# How a nanobody reads the lysine and phenylalanine face of Cas2

## The surface the binder covers

The binder covers a patch of Cas2, a CRISPR-associated protein from Bacillus, where the end of one helix runs into a loop. The patch mixes charges of both signs: lysines lie close to aspartates, and a phenylalanine in the loop offers a greasy contact. A second helix supplies tyrosines and another aspartate at the edge. Cas2 is best known for working with Cas1 when bacteria store fragments of foreign DNA.

Target, Cas2: MSNLKMITYVLKKPERYYEDFIKAIKDYETCAKITEFTWFVSTSDSCIRIMDTLKKHIDFNDRLFITEISGVSAWQNIICKT

Starting binder, a nanobody: QVQLAESGGGLVQAGGSLRLSCAASGRDYTVIRTGWFRQAPGKERDFVAGIRATGGYTYYADSVKGRFTITRDNYKNTLYLQMDSLKPEDTAVYYCKGLFESKSTGSAYDVWGQGTLVTVSS

This is the structural model for those sequences.
Amino acid sequence: MSNLKMITYVLKKPERYYEDFIKAIKDYETCAKITEFTWFVSTSDSCIRIMDTLKKHIDFNDRLFITEISGVSAWQNIICKT
Amino acid sequence: QVQLAESGGGLVQAGGSLRLSCAASGRDYTVIRTGWFRQAPGKERDFVAGIRATGGYTYYADSVKGRFTITRDNYKNTLYLQMDSLKPEDTAVYYCKGLFESKSTGSAYDVWGQGTLVTVSS
């Protein structure tokens, strides 16, 4: 039902090693970077399908979590300006 | 369909060395990454070492850094783990793992080997 998904991660290596990972997130129809390690995306893809797409671009010891979002949110100093 | 087969396990005294091998068989795939995991009795399977197919970038669990070396022979399609300065706590079944992409479907999939036992005696 929800098209809004949260993607959050812990990547063990320097940022330059994950350019393809970030590109894969940005390739979603609508995406917004919320914090340094958290994005919202709007997509009809399931969380499992998003995981399968993104896991190609990380290492075996990296962490990745994806969930559907609904309801009320609150924030302070989020990154997204567009 | 890819199959992974480990070899090189055995009994070794503390301070010794072993080299594990993992041969990949099958056709019509590209390798995204490969690595080693281990499972000690009564414990979960833990990451040991990994290597990316592109660039050959290697990465290790903290517990094995400086003692273990992962390498890959692209010609033989074989993954290696050189284990030096072995300790009794390295005793485990060692598993090869790979993430592969089917050339025909583009789908990515994980494959595990059957495991090889390494026993380090004091």

In the starting model, the binder's CDR3 brings acids to the target's lysines: Glu101 pairs with target Lys56 and Asp110 with target Lys55. From CDR2, binder Arg52 forms a salt bridge with target Asp59. Target Phe60 is contacted by the binder's framework residues Phe37 and Phe47, by Tyr59 in CDR2 and by Lys97 in CDR3. Both the structures and the outcomes below are computed. Nothing here has been checked at the bench; every effect is a model's prediction.

## CDR1, CDR2 and CDR3 around the central loop

The first variant carries G35S/D110L. If both mutations are introduced into the binder, binding to the target is predicted to weaken greatly, so the starting design remains the current lead. Gly35, in CDR1, only grazes target Phe60, while Asp110 holds the salt bridge to target Lys55. The variant yields no reliable pose, so its new contacts cannot be read. Leucine cannot replace the lost negative charge, which may contribute, but the pair does not show which mutation matters more.

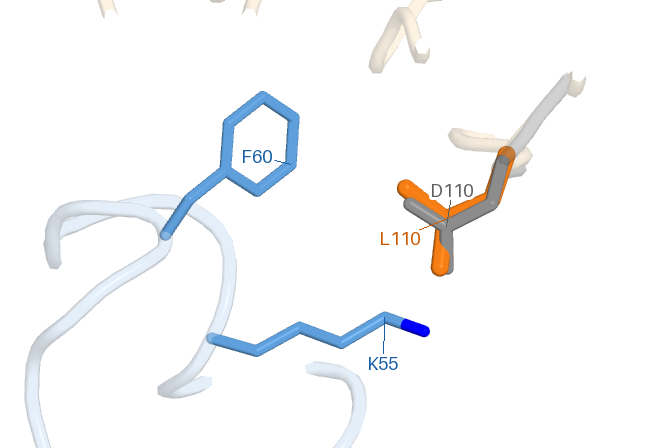
Close-up of D110L laid onto the earlier design's pose, with the old side chain in gray, the new one in orange and target Lys55 and Phe60 in blue. The close-ups each come from a single predicted structure, whose polar contacts are dashed; some don't hold up in repeat predictions, and the text doesn't count them.

The next variant is R52L/K97D. Binding of this binder to the target, given the two mutations, is predicted to drop sharply, and the lead is unchanged. In the lead, Arg52 hydrogen-bonds to the backbone of target Tyr17 and pairs with target Asp59, while binder Lys97 lies against target Phe60. No trustworthy pose emerges for the variant. Both mutations remove a positive charge near an acidic part of the target, a plausible reason for the loss, though their shares cannot be separated.

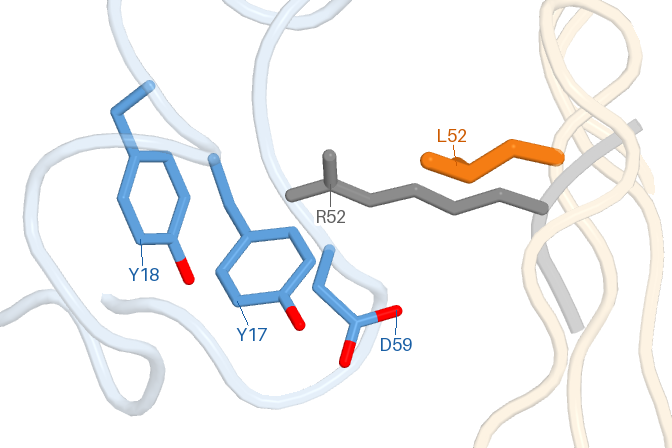
Close-up of R52L, with target Tyr17, Tyr18 and Asp59.

R33K/A108V joins a CDR1 mutation to one in CDR3. For this pair, the model expects binding to rise, and the variant becomes the current lead. Lys33 keeps the side-chain hydrogen bonds of Arg33 to the backbone of target Lys55 and Ile58, and still touches target Phe60, but gives up contact with target Asp59. Val108 stays against target Lys56, as Ala108 did. Elsewhere, binder Arg52 moves its hydrogen bond from the backbone of target Tyr17 to that of target His57, and binder Gly106 loses a backbone hydrogen bond to target Lys56. Valine's larger nonpolar surface may help, but the gain belongs to the pair.

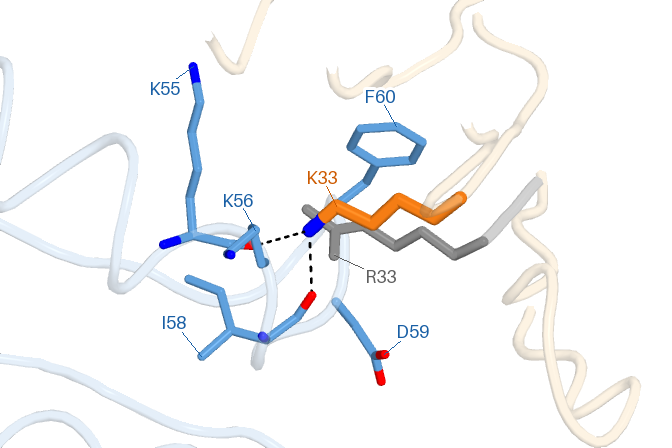
Close-up of R33K, with target Lys55, Lys56, Ile58, Asp59 and Phe60.

## The CDR2 edge near Lys13 and Tyr17

G35F/Y57D is built on that lead. If it is introduced into the binder, binding to the target is predicted to weaken by a wide margin, and the lead stays. Gly35 sits beside target Phe60; Tyr57, in CDR2, packs against target Lys13 and Asp59. The model offers no dependable pose for the variant. A bulky phenylalanine where glycine sat may simply not fit, but this pair alone cannot prove it.

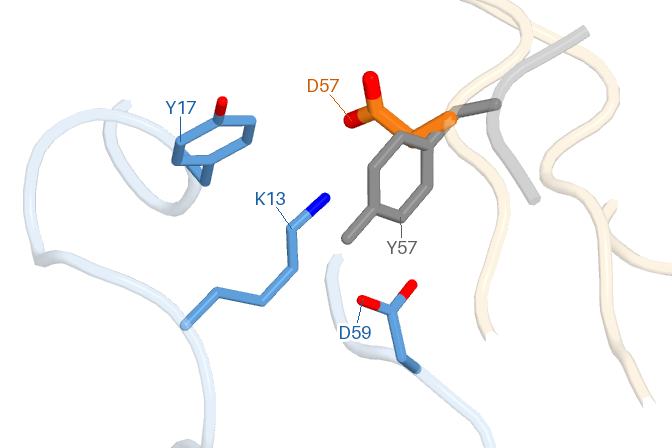
Close-up of Y57D, with target Lys13, Tyr17 and Asp59.

Y57K tests position 57 by itself. Binding of this binder to the target, given Y57K, is predicted to stay level, so the lead is kept. Tyr57 rests on target Lys13 and Asp59, whereas Lys57 makes only a glancing contact with target Tyr17. The modest cost of losing that packing suggests that the tyrosine contributes little here.

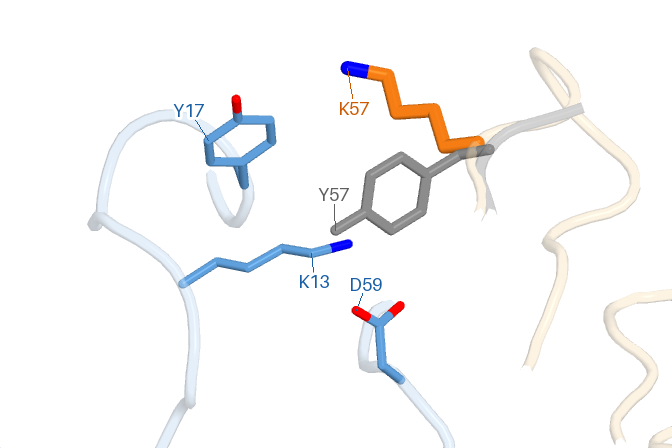
Close-up of Y57K, with target Lys13, Tyr17 and Asp59.

T34F/R52M changes CDR1 and CDR2 together. For this pair, the model expects binding to hold about where it was, and the lead does not change. Residue 34 only skims target Phe60, as threonine or as phenylalanine. Arg52 loses more: its salt bridge to target Asp59 and its hydrogen bond to the backbone of target His57 give way to slight contacts between Met52 and target Lys56, Ile58 and Asp59. The contacts do not explain why so little changes.

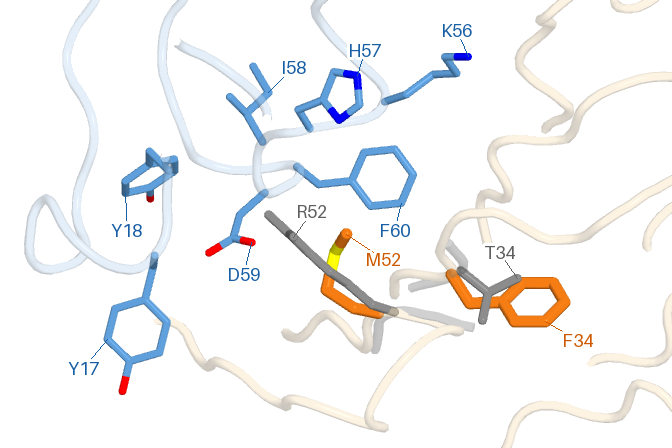
Close-up of T34F/R52M, with target Tyr17, Tyr18, Lys56, His57, Ile58, Asp59 and Phe60.

T34S/Y57D brings aspartate back to position 57 with a different partner. If the pair is introduced into the binder, binding to the target is predicted to stay about the same, and the lead stands. Ser34 grazes target Phe60 just as Thr34 did. Asp57 has only weak contact with target Lys13 and Tyr17, while binder Tyr59 now packs on target Lys13, which may compensate. Since Y57D is tolerated here, suspicion for the earlier G35F/Y57D loss shifts toward G35F.

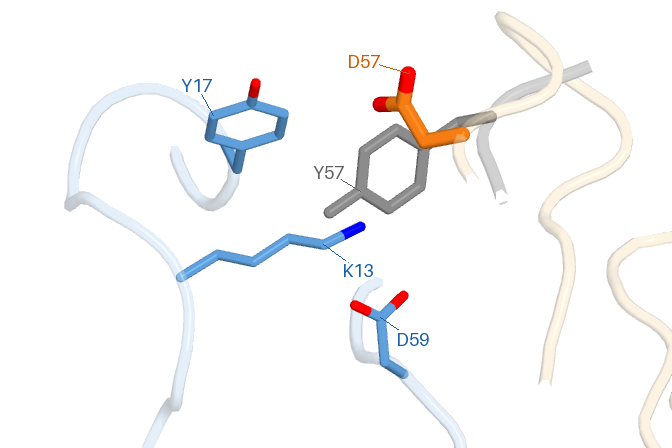
Close-up of Y57D, with target Lys13, Tyr17 and Asp59.

## The CDR3 acid facing Lys55

G98H/D110L places both mutations in CDR3. Binding of this binder to the target, given the pair, is predicted to drop steeply, so the lead is retained. Residue 98 makes only slight contact with target Phe60 before and after. Asp110 gives up its salt bridge to target Lys55, and Leu110 packs on target Phe60 instead. A greasy contact probably does not repay the missing charge pair, although the contribution of G98H remains open.

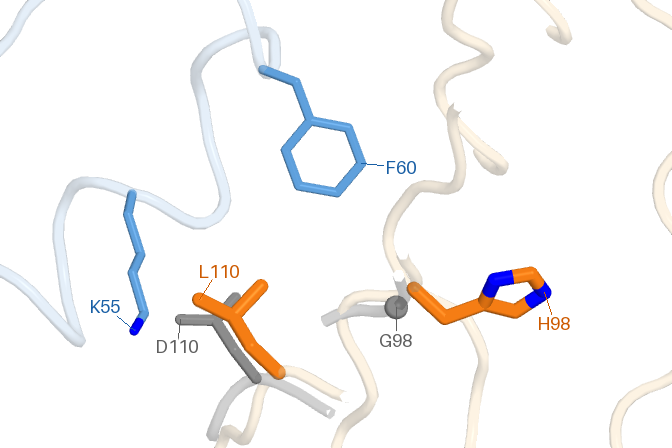
Close-up of G98H/D110L, with target Lys55 and Phe60.

D110Y isolates that acidic position. For D110Y, the model expects binding to fall, clearly though less drastically, and the lead remains. Tyr110 packs on both target Lys55 and Phe60, but cannot form the salt bridge that Asp110 made with target Lys55. Binder Arg52 gains a hydrogen bond to the backbone of target Tyr17, while binder Leu99 loses its contact with target Phe60. The likeliest reason is again the missing negative charge.

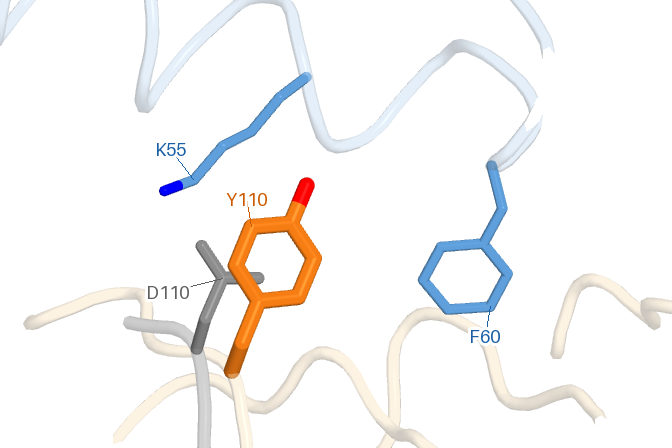
Close-up of D110Y, with target Lys55 and Phe60.

## CDR2 between Asp20 and Phe60

T54K/Y57V puts two mutations in CDR2. If they are introduced into the binder, binding to the target is predicted to improve, and this variant takes over as the current lead. Thr54 had no steady partner on the target; Lys54 forms a salt bridge with target Asp20. Val57 packs on target Lys13 and Tyr17, where Tyr57 had touched target Lys13 and Asp59. Binder Arg52 returns to the backbone of target Tyr17 from that of target His57, and binder Tyr59 gains contact with target Lys13. The new charge pair is an appealing explanation, but the two mutations were not tested apart.

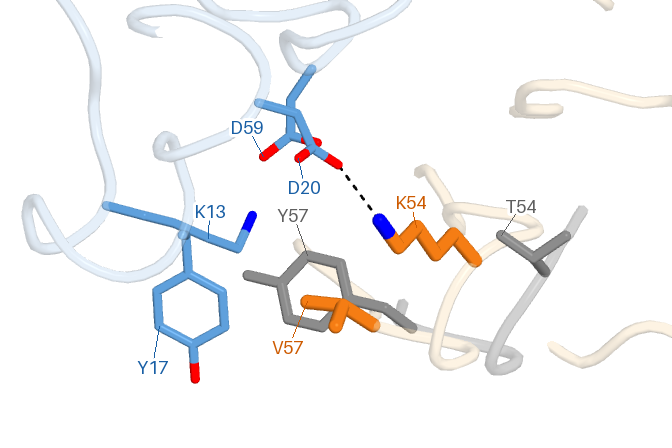
Close-up of T54K/Y57V, with target Lys13, Tyr17, Asp20 and Asp59.

T34N/L99M pairs CDR1 with CDR3. Binding of this binder to the target, given both mutations, is predicted to drop, and the lead holds its place. Asn34 still only brushes target Phe60, and Met99 packs on the same target residues as Leu99 did: Lys55, Lys56 and Phe60. The contacts therefore give no reason for the loss.

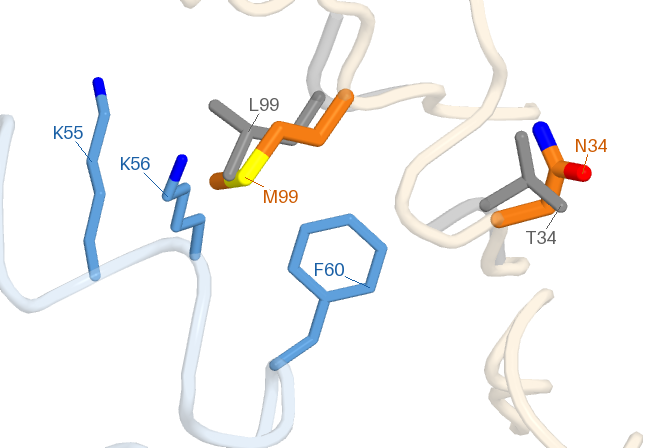
Close-up of T34N/L99M, with target Lys55, Lys56 and Phe60.

Y59S is a single mutation in CDR2. For Y59S, the model expects binding to rise, and the variant becomes the current lead. Tyr59 packs on target Lys13, Asp59, Phe60 and Asn61 and hydrogen-bonds to the backbone of target Phe60. Ser59 covers less, but its side chain hydrogen-bonds to target Lys13 and Asp59, and the backbone of the neighboring binder Thr58 gains a hydrogen bond to target Lys13. A small polar residue probably suits these charged neighbors better than a large ring.

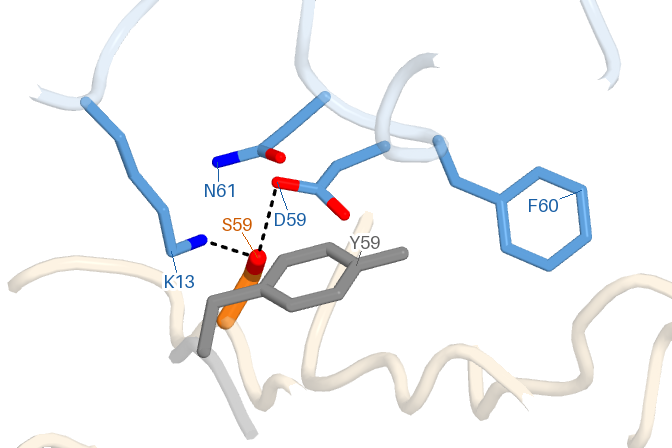
Close-up of Y59S, with target Lys13, Asp59, Phe60 and Asn61.

## CDR1 and CDR3 beside Phe60

K33Y returns to CDR1. If it is introduced into the binder, binding to the target is predicted to weaken severely, and the lead is unaffected. Lys33 hydrogen-bonds to the backbone of target Lys55 and Ile58; Tyr33 instead packs on target Asp59 and Phe60. The disturbance spreads: binder Arg52 shifts its hydrogen bonds to the backbone of target Lys56 and Ile58, binder Lys54 loses target Asp20, and binder Val108 loses target Lys56. Aromatic packing seems a poor substitute for the lysine's hydrogen bonds.

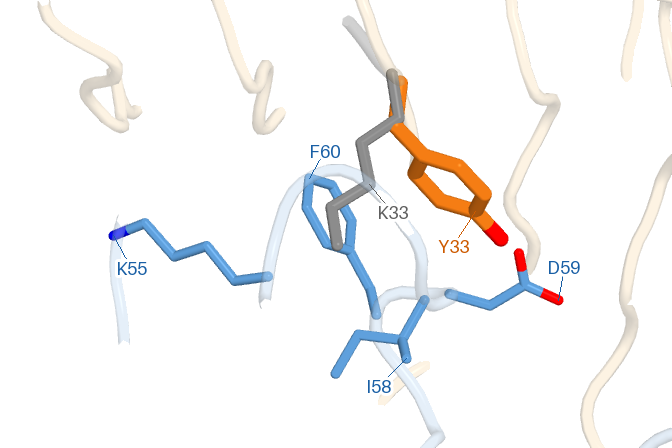
Close-up of K33Y, with target Lys55, Ile58, Asp59 and Phe60.

G35K/G98V replaces two glycines that both lie lightly against target Phe60. Binding of this binder to the target, given the pair, is predicted to drop heavily, and the lead persists. The model reaches no firm pose, leaving the new contacts unknown. Added bulk near target Phe60 may be the problem, but either glycine could be responsible.

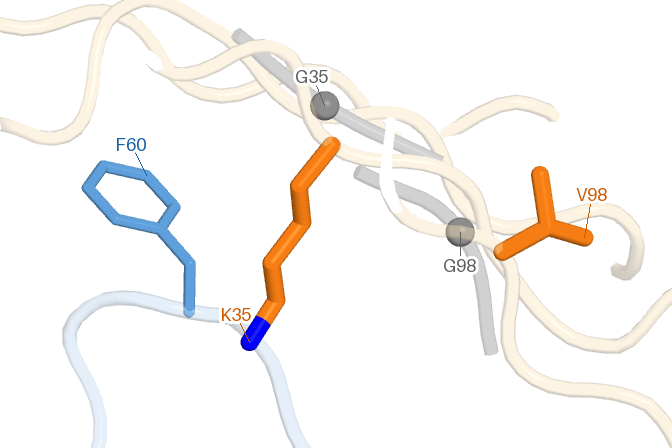
Close-up of G35K/G98V, with target Phe60.

G35V examines the CDR1 glycine alone. For G35V, the model expects binding to fall far, so the lead is kept. Val35 does pack on target Phe60, where Gly35 barely reached, but binder Phe37 and Leu99 both lose their contacts with that residue. Binder Arg52 picks up contact with target Ile58. The added side chain probably crowds out better-placed neighbors.

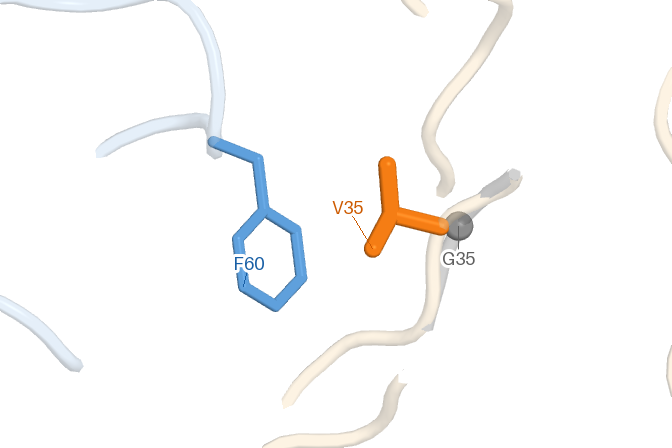
Close-up of G35V, with target Phe60.

G98S examines the CDR3 glycine alone. If it is introduced into the binder, binding to the target is predicted to stay about the same, and the lead is not replaced. Ser98 touches target Phe60 as lightly as Gly98 did, consistent with a small side chain being tolerated.

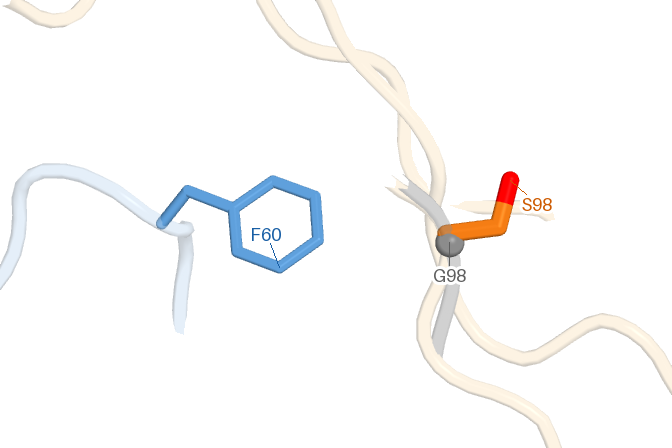
Close-up of G98S, with target Phe60.

The best design overall is therefore the Y59S variant, which carries R33K, T54K, Y57V, Y59S and A108V together. It is predicted to bind far better than the starting nanobody, and its modelled interface is a confident one.

Final binder: QVQLAESGGGLVQAGGSLRLSCAASGRDYTVIKTGWFRQAPGKERDFVAGIRAKGGVTSYADSVKGRFTITRDNYKNTLYLQMDSLKPEDTAVYYCKGLFESKSTGSVYDVWGQGTLVTVSS

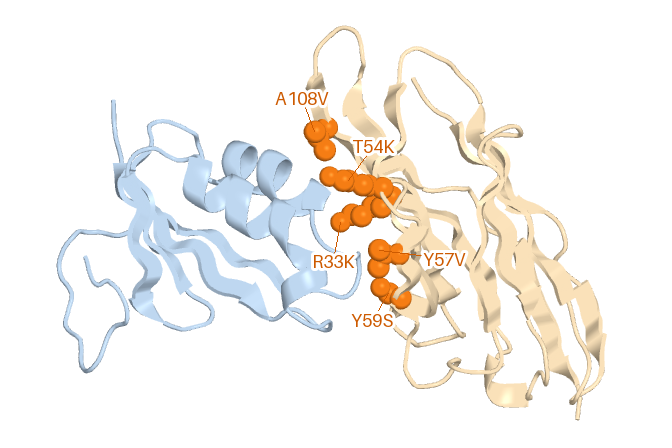
The whole final complex, with the target in pale blue, the binder in pale orange and the side chains that differ from the start shown as orange spheres.

## What this surface wants from a binder

The predictions favor matching charge at the rim and leaving room near target Phe60. Position 110 should stay acidic to face target Lys55: tyrosine alone weakens predicted binding, and leucine appears only in losing pairs. Glu101 plays a similar role toward target Lys56, though it was never varied. Lysine at 54 is promising opposite target Asp20, but its gain came together with Y57V.

Position 33 favors a basic side chain that can hydrogen-bond to the target's backbone; tyrosine is one to avoid. Position 59 favors small, polar serine over tyrosine. Position 57 is forgiving, and valine there sits in the best design. Position 35 should remain glycine, since valine alone is costly and every other replacement sits in a losing pair. Position 98 accepts serine, while larger residues there remain doubtful.

Some questions stay open. Arg52 makes good contacts, yet methionine was tolerated alongside T34F, so its importance is uncertain. Leu99 is best kept, although the loss with methionine came with T34N and has no visible cause. The broader lesson is that more contact with target Phe60 is not automatically better: the model penalizes contact gained at the expense of charge pairs, hydrogen bonds or well-placed neighbors.